# Designing a minibinder against the recombinase NinB

The target was NinB, a protein involved in bacteriophage DNA recombination. The site on it was a largely helical surface with aromatic and aliphatic side chains alongside several polar ones.

Target sequence: MPSRVIRAPDDLAALGRLLFALERPFTVEWRKGADRSHAQNRLMWEWAGQFASQMGDRNAGEVQAEWKLTIGVPILRAENDAFRLFYDKALKPLAYPEKLAAMEYVPVTSQMTVPQMRAFMDAIQRQGAEQGVSLTDPEAAR

Starting binder sequence: MSREEMKREIRRLIRWLARKYRDDPEIQEQLRKFEAEANDPEISEDRLEYILAFARWAEKVVEILE

Backbone model:
Amino acid sequence: MPSRVIRAPDDLAALGRLLFALERPFTVEWRKGADRSHAQNRLMWEWAGQFASQMGDRNAGEVQAEWKLTIGVPILRAENDAFRLFYDKALKPLAYPEKLAAMEYVPVTSQMTVPQMRAFMDAIQRQGAEQGVSLTDPEAAR
Amino acid sequence: MSREEMKREIRRLIRWLARKYRDDPEIQEQLRKFEAEANDPEISEDRLEYILAFARWAEKVVEILE
């Protein structure tokens, strides 16, 4: 599901053009703010695309699903008792492909605290470095 | 979503999950805790949104298994 942060009137105009061109019916959701977790979530999706482009063996969704399962889930399981309980009962017994498919529905990053999200993003960058993938933030001013 | 709409949806999802896990006392205890929090008139909007999001993903995961 694509998302956009509206920071200036031009961003709103661009969103309007996008929505106008969509085939009806469709649903739109919005929320106030552009907090750090929202920005980090955008960056993670950007990195998934960069990773997929440079590796060529998976699309961005598959890359993100693997990051959620192999990096995000261990972080949450260690520090969130409710998540660990439901994950261990429902998902942990499944075969790997089924666990990956479930990641489409598990809101891994939205359940993370700021420090957990930082750890998640750091681990992604380490994986990139280990595999020779260059990950950048196109909105970083340097 | 309004606070009341979120509480109503949480209750619906918890009932659904409770039936799916009726023989699992650990899950039942966690669901009871979530419901008690959602019924607290002083619950923060952030906490209410967290519980709703949790219940939604749990429902989706269970549906994948079936």

The binder had 66 residues in three helices, so every residue numbered 80 or higher below belongs to the target. Its third helix lay across target Phe83, Phe86, Leu91 and Tyr105 to Pro107, while its second helix and the preceding loop met Ala82, Leu85 and Lys89. Each variant was made from the best design so far, called the template. All structures and binding effects came from computation, not experiment.

## Asp24 to Asn and Phe54 to Leu

I'd call this pair a loss for predicted binding. Asn24, in the binder's loop, lacked the charge for a salt bridge with target Lys89, and the bridge from binder Glu26 disappeared too. Leu54 still met Ala82, Phe83 and Phe86, but with a smaller, nonaromatic side chain. Either change could have been responsible.

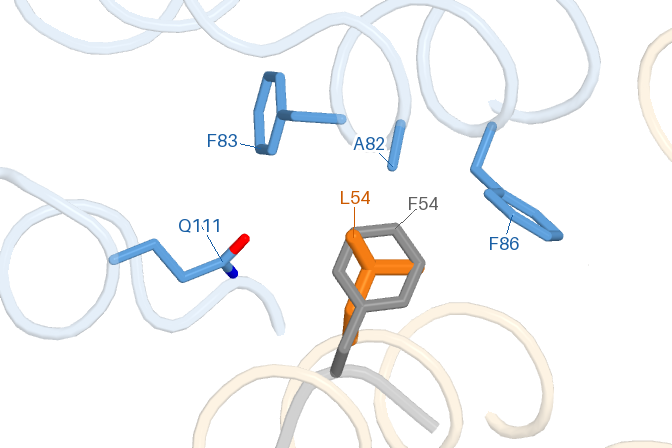
Phe54 to Leu is shown with the old side chain gray, the new one orange, and target Ala82, Phe83, Phe86 and Gln111 blue. Throughout, dashed lines are the polar contacts of just the one model drawn; the description keeps to bonds found in a majority of the models.

## Glu26 to Arg and Gln30 to Phe

When these changes were modeled, the complex was greatly destabilized, and no reliable arrangement emerged. In the template's second helix, Glu26 paired with target Lys89, and Gln30 lay against Ala82, Leu85 and Phe86. Arginine may have repelled the lysine, or the rigid phenyl ring may have fitted poorly.

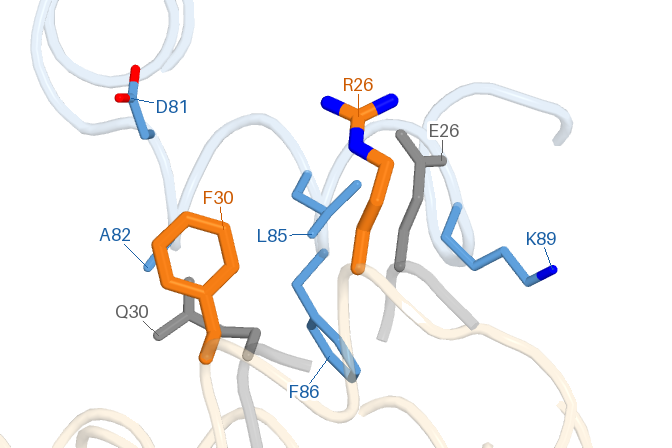
Gln30 to Phe and Glu26 to Arg are shown with target Ala82, Leu85, Phe86 and Lys89.

## Ala53 to Leu, Trp57 to Phe and Val61 to Phe

This variant was predicted to bind far less tightly than the template. Along the third helix, Leu53 only grazed the target, and Phe57 reached Gln111 but lacked the tryptophan's contacts with Phe86 and Val106. Phe61 spread beyond Leu91 onto Phe86, Tyr87, Ala90 and Val106, while binder Gln30 and Leu31 lost Phe86. The added bulk may have displaced its neighbors, a reminder that touching more residues need not mean fitting better.

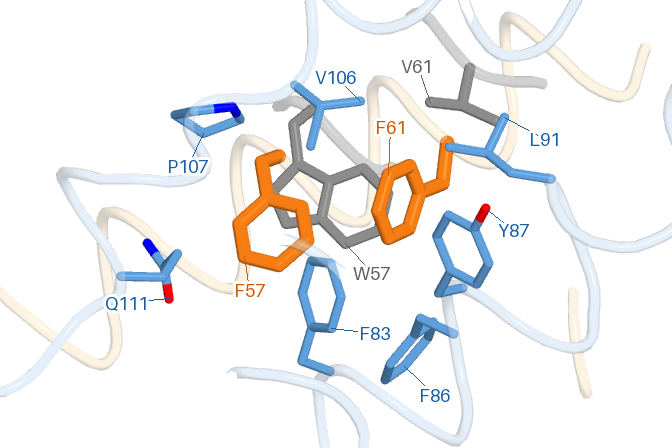
Trp57 to Phe and Val61 to Phe are shown with target Phe83, Phe86, Leu91 and Pro107.

## Phe34 to Val, Lys60 to Asn and Leu65 to Glu

Relative to the template, this combination was expected to bind far worse, and it could not be placed with confidence. Phe34 had only brushed target Ala82, Lys60 had rested on Tyr105, and Leu65 had covered Ala90 and Leu94. Burying a charge against those last two nonpolar residues would be costly, making Glu65 a plausible suspect.

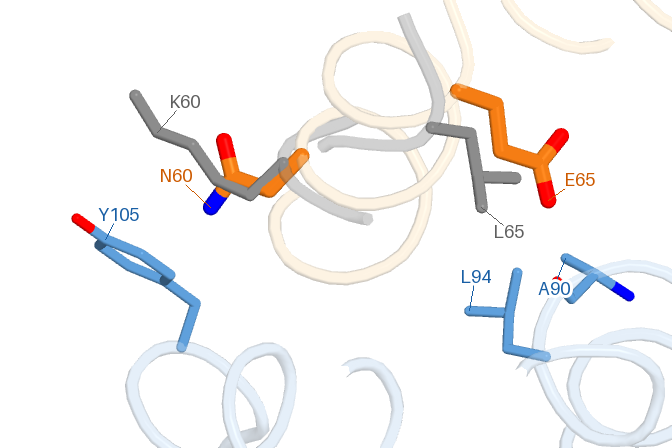
Leu65 to Glu and Lys60 to Asn are shown with target Ala90, Leu94 and Tyr105.

## Glu26 to His, Tyr50 to His and Leu65 to Ile

Computationally, this binder compared unfavorably with the template. His26 stayed against target Leu85 but lost the salt bridge to Lys89, and Ile65 kept Ala90 but not Leu94. His50 exchanged the tyrosine's hydrogen bond to Asn80 for hydrogen bonds to Gln111, which apparently did not make up for the losses.

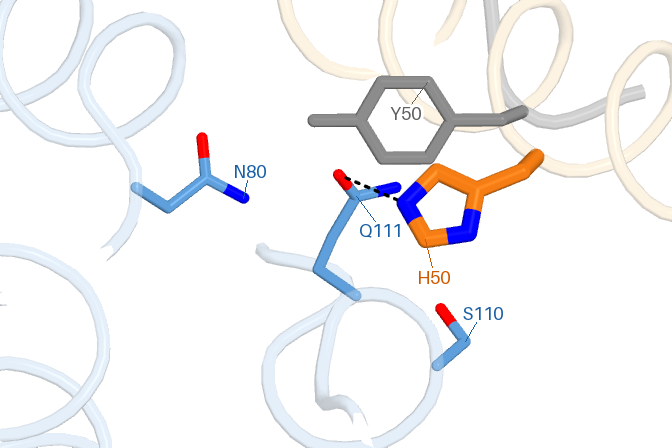
Tyr50 to His is shown with target Asn80, Ser110 and Gln111.

## Gln30 to Met and Ile64 to Leu

Together these changes favored predicted binding, and the variant became the template. Met30 kept the glutamine's contacts with target Ala82 and Leu85, though not Phe86, and its flexible, nonpolar chain plausibly suited that patch better than an amide. Leu64 retained Tyr105 and added Ala102, while binder Tyr21 and Val61 came against Phe86. Neither change could be credited separately.

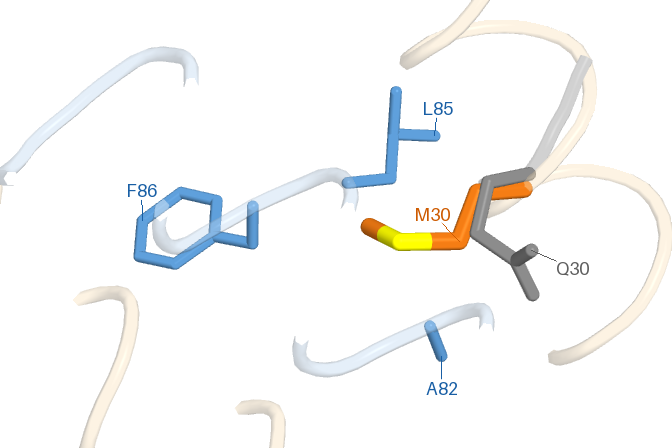
Gln30 to Met is shown with target Ala82, Leu85 and Phe86.

## Tyr50 to Lys and Lys60 to Glu

I'd count this pair as a setback for modeled binding. Lys50 made hydrogen bonds with target Ser110 and Gln111, but gave up the tyrosine's bond to Asn80 and its packing against Gln111. Glu60 lay on Tyr105 as lysine had. The cost may have come from the missing ring or the reversed charge.

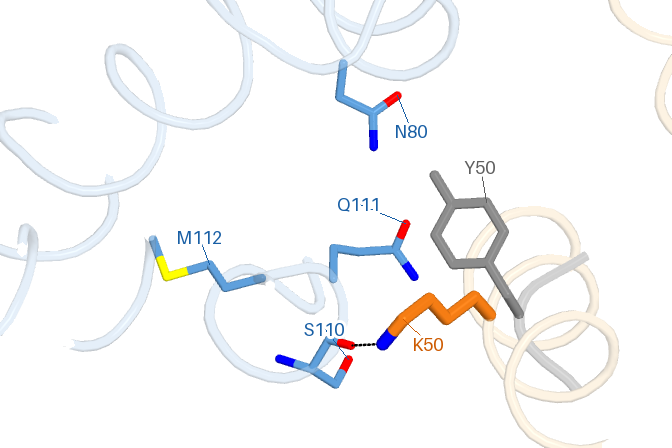
Tyr50 to Lys is shown with target Asn80, Ser110, Gln111 and Met112.

## Tyr50 to Ile and Trp57 to Arg

Modeling these changes severely destabilized the complex and left the binder's position uncertain. Trp57 had spanned target Phe83, Phe86, Val106, Pro107 and Gln111, a mostly hydrophobic surface that probably could not accommodate arginine's charge. Isoleucine also lacked a side-chain group to replace Tyr50's hydrogen bond with Asn80.

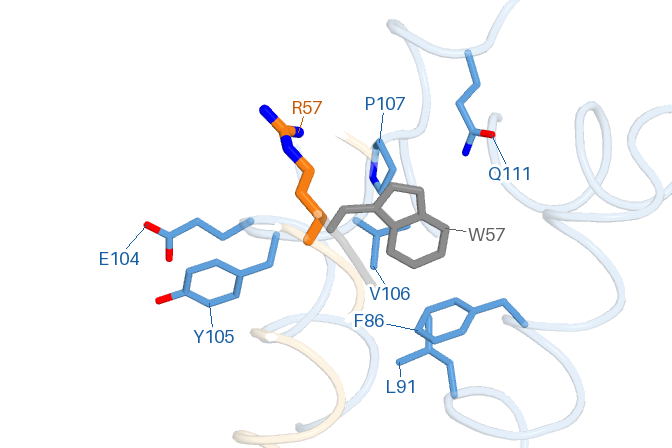
Trp57 to Arg is shown with target Phe86, Leu91, Val106, Pro107 and Gln111.

## Glu49 to Asp, Lys60 to Leu and Val61 to Phe

The prediction for this variant was much weaker binding than the template's, with no dependable structure. Glu49 had made no lasting contact, Lys60 had met target Tyr105, and Val61 had fitted against Phe86 and Leu91. Both variants with Phe61 had now fared badly, suggesting too little room for a ring, although each carried other changes.

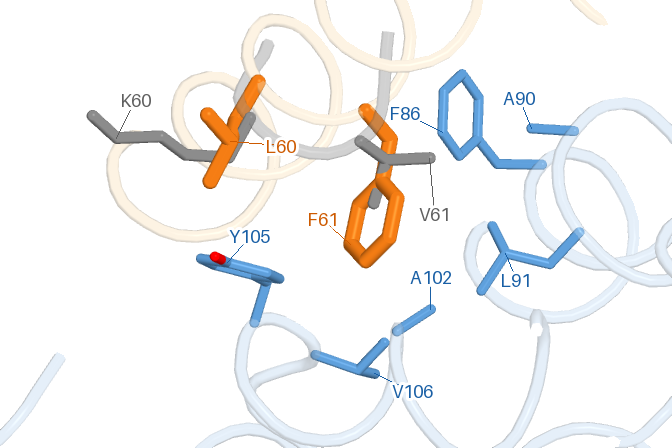
Val61 to Phe and Lys60 to Leu are shown with target Phe86, Leu91 and Tyr105.

## Val61 to Ala and Leu64 to Phe

Against the template, this pair was predicted to bind worse. Ala61 kept target Phe86 but lost Leu91, while Phe64 added Ala101 to the leucine's contacts with Ala102 and Tyr105. In this template, the ring's longer reach apparently did not offset the thinner packing one helical turn away.

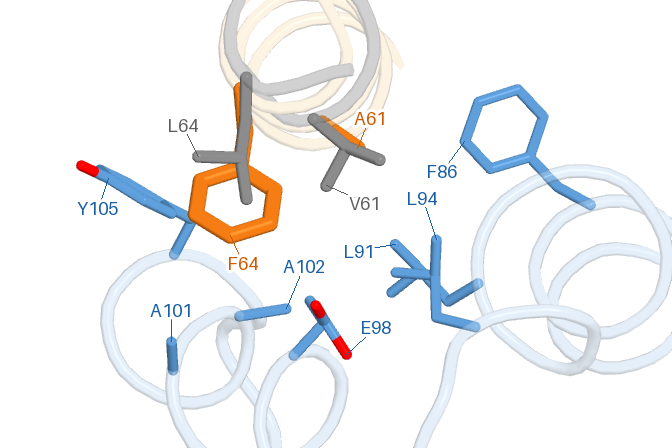
Leu64 to Phe and Val61 to Ala are shown with target Phe86, Leu91, Ala101, Ala102 and Tyr105.

## Tyr50 to Ser, Phe54 to Trp and Ala58 to Lys

In the calculations, this binder fared far worse than the template and found no convincing place on the target. Ala58 had sat directly against target Phe86, where a long, charged lysine would probably fit badly. Tryptophan may also have crowded Phe54's place against Ala82, Phe83 and Phe86, and serine was likely too short to reach Asn80 as Tyr50 had.

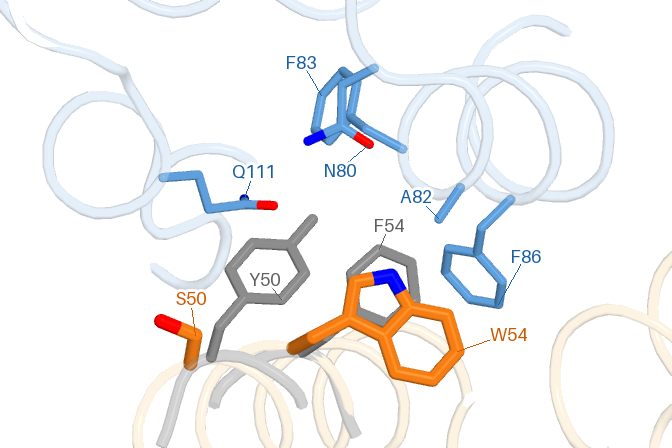
Phe54 to Trp and Tyr50 to Ser are shown with target Asn80, Ala82, Phe83, Phe86 and Gln111.

## Leu64 to Val

This change had an essentially neutral influence on predicted binding, and the template kept leucine. Val64 held target Tyr105 but no longer reached Ala102. Nearby, binder Leu65 lost Ala90 and Val62 gained Phe86, so this template seemed able to absorb a smaller side chain through minor repacking.

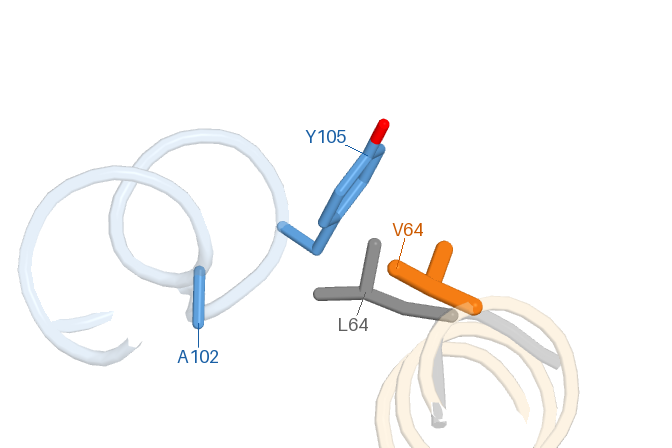
Leu64 to Val is shown with target Ala102 and Tyr105.

## Lys60 to Ala

I'd call this change neutral for computed binding, and it was not kept. Alanine still touched target Tyr105, suggesting that the useful contact lay close to the binder's backbone and that lysine's charged tip added little.

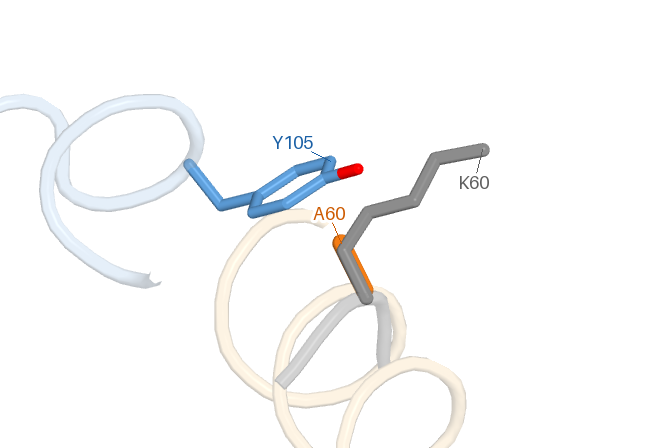
Lys60 to Ala is shown with target Tyr105.

## Trp57 to Phe

When this change was modeled alone, the complex was stabilized, giving a new template. Phe57 retained target Phe83, Phe86, Val106, Pro107 and Gln111 and added Val108. Binder Ala53 gained a backbone hydrogen bond to Gln111 and Lys60 reached Pro107, although Ile27 lost Leu85 and Phe86. The smaller ring may have let the third helix settle more snugly. Its earlier poor showing therefore probably reflected the company of Leu53 and Phe61.

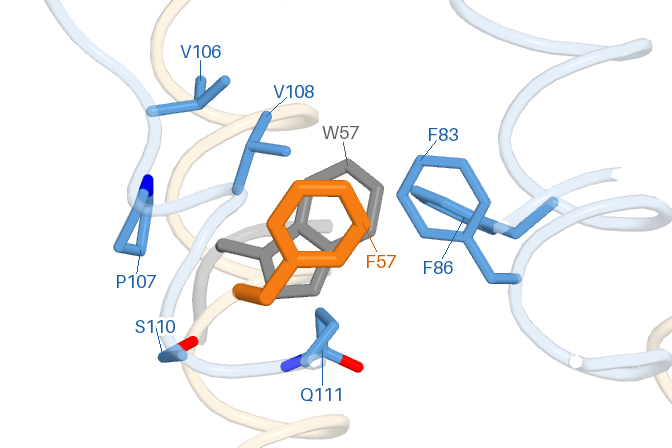
Trp57 to Phe is shown with target Phe83, Phe86, Val106, Pro107, Val108 and Gln111.

## Asp24 to Gly

Taken alone, this change left predicted binding about as tight as the template's, and Asp24 stayed. Glycine made no sustained contact, and both Asp24's and Glu26's salt bridges to target Lys89 vanished, while binder Tyr21 came against that lysine. Exposed salt bridges often contribute little because water competes for the charges, which may explain the tolerance.

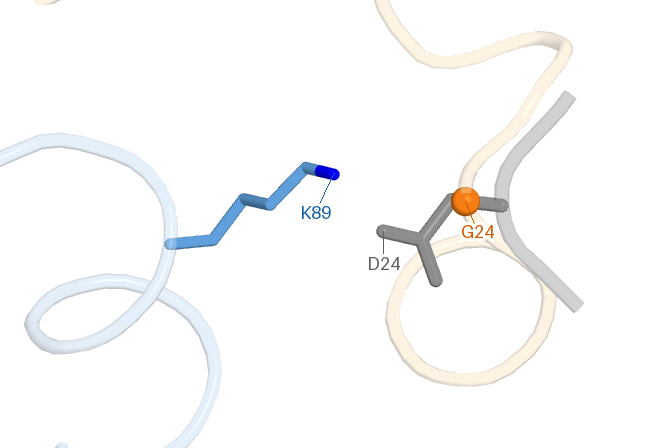
Asp24 to Gly is shown with target Lys89.

## Leu13 to Ile, Val61 to Ala and Leu64 to Phe

Relative to the template, this variant was predicted to bind better, and all three changes were carried forward. Position 13, in the first helix, had no steady target contact before or after. Ala61 kept target Leu91 while losing Phe86 and Val106, and Phe64 added Ala101 to Ala102 and Tyr105. Elsewhere, binder Ala53 settled against Ser110 and Gln111, and Tyr50 lost its hydrogen bond to Asn80.

The same changes at 61 and 64 had been unfavorable beside Trp57. Phe57 may have seated the helix differently, or Ile13 may have adjusted the binder's own packing; the contacts did not settle which.

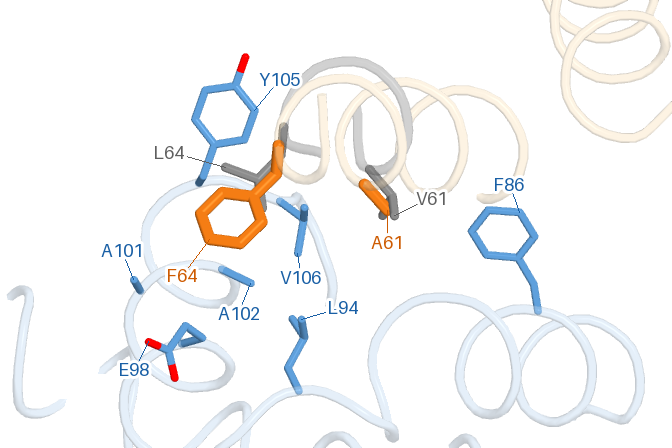
Leu64 to Phe and Val61 to Ala are shown with target Phe86, Ala101, Ala102, Tyr105 and Val106.

## Lys60 to Pro and Glu63 to Ile

Computationally, this binder compared very unfavorably with the template and yielded no trustworthy complex. Lys60 had lain along target Tyr105, Val106 and Pro107, and Glu63 had made a hydrogen bond to Tyr105 that isoleucine could not. Since alanine had been tolerated at 60, any harm from proline probably came from distorting the helix, as it lacks a backbone amide hydrogen.

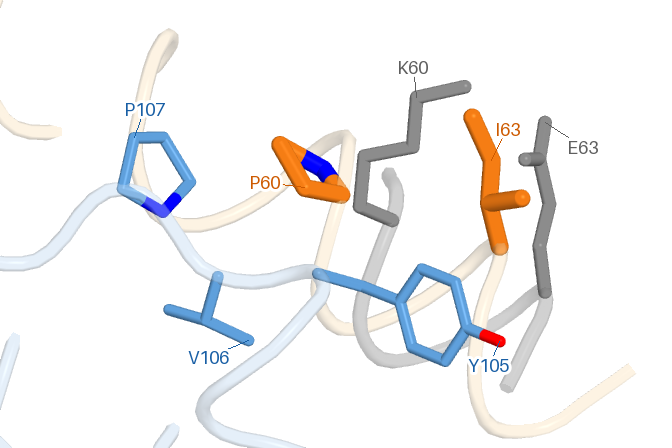
Lys60 to Pro and Glu63 to Ile are shown with target Tyr105, Val106 and Pro107.

## Phe64 to Leu

Restoring leucine strongly disfavored predicted binding. It kept target Ala102 but lost Ala101 and Tyr105, while binder Lys60 lost Pro107 and Ala53 lost Gln111. Leucine and valine had both served alongside Trp57 and Val61, so the helix seemed to have become dependent on the ring at 64 once those neighbors were smaller.

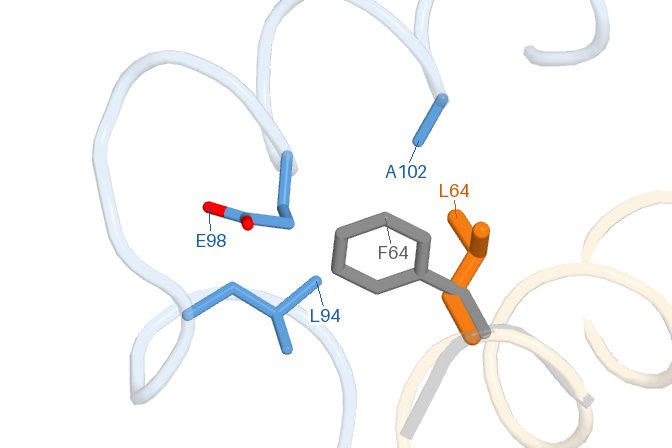
Phe64 to Leu is shown with target Leu94, Glu98 and Ala102, with the old binder laid onto the new pose.

## The final design and what the target wants

The best design combined Leu13 to Ile, Gln30 to Met, Trp57 to Phe, Val61 to Ala and Ile64 to Phe. It was predicted to bind far better than the starting binder, with a confidently modeled interface.

Final binder sequence: MSREEMKREIRRIIRWLARKYRDDPEIQEMLRKFEAEANDPEISEDRLEYILAFARFAEKAVEFLE

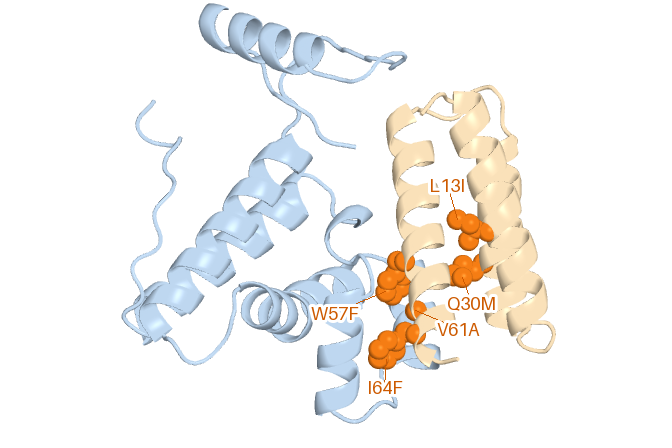
The final complex is shown with the target pale blue, the binder pale orange, and side chains that differ from the start as orange spheres.

The predictions favored a hydrophobic face on the binder's third helix. Phe54 and Phe57 covered target Phe83 and Phe86, Phe64 met Ala101, Ala102 and Tyr105, and Leu65 lay against Ala90, Leu91 and Leu94. Single changes directly supported phenylalanine over tryptophan at 57 and, in the final setting, over leucine at 64. Between these large residues, the best design had alanines at 53, 58 and 61, with the choice at 61 apparently depending on the rest of the binder.

At the edges, the favored design placed nonpolar Met30 against target Ala82 and Leu85 and kept Tyr50 against Gln111. The salt bridges to Lys89 and the charge of binder Lys60 appeared dispensable where tested alone. The predictions argued against charges at 57, 58 or 65, a bulky ring at 61, arginine facing Lys89 and proline within the third helix, though each of those warnings came from variants with several changes.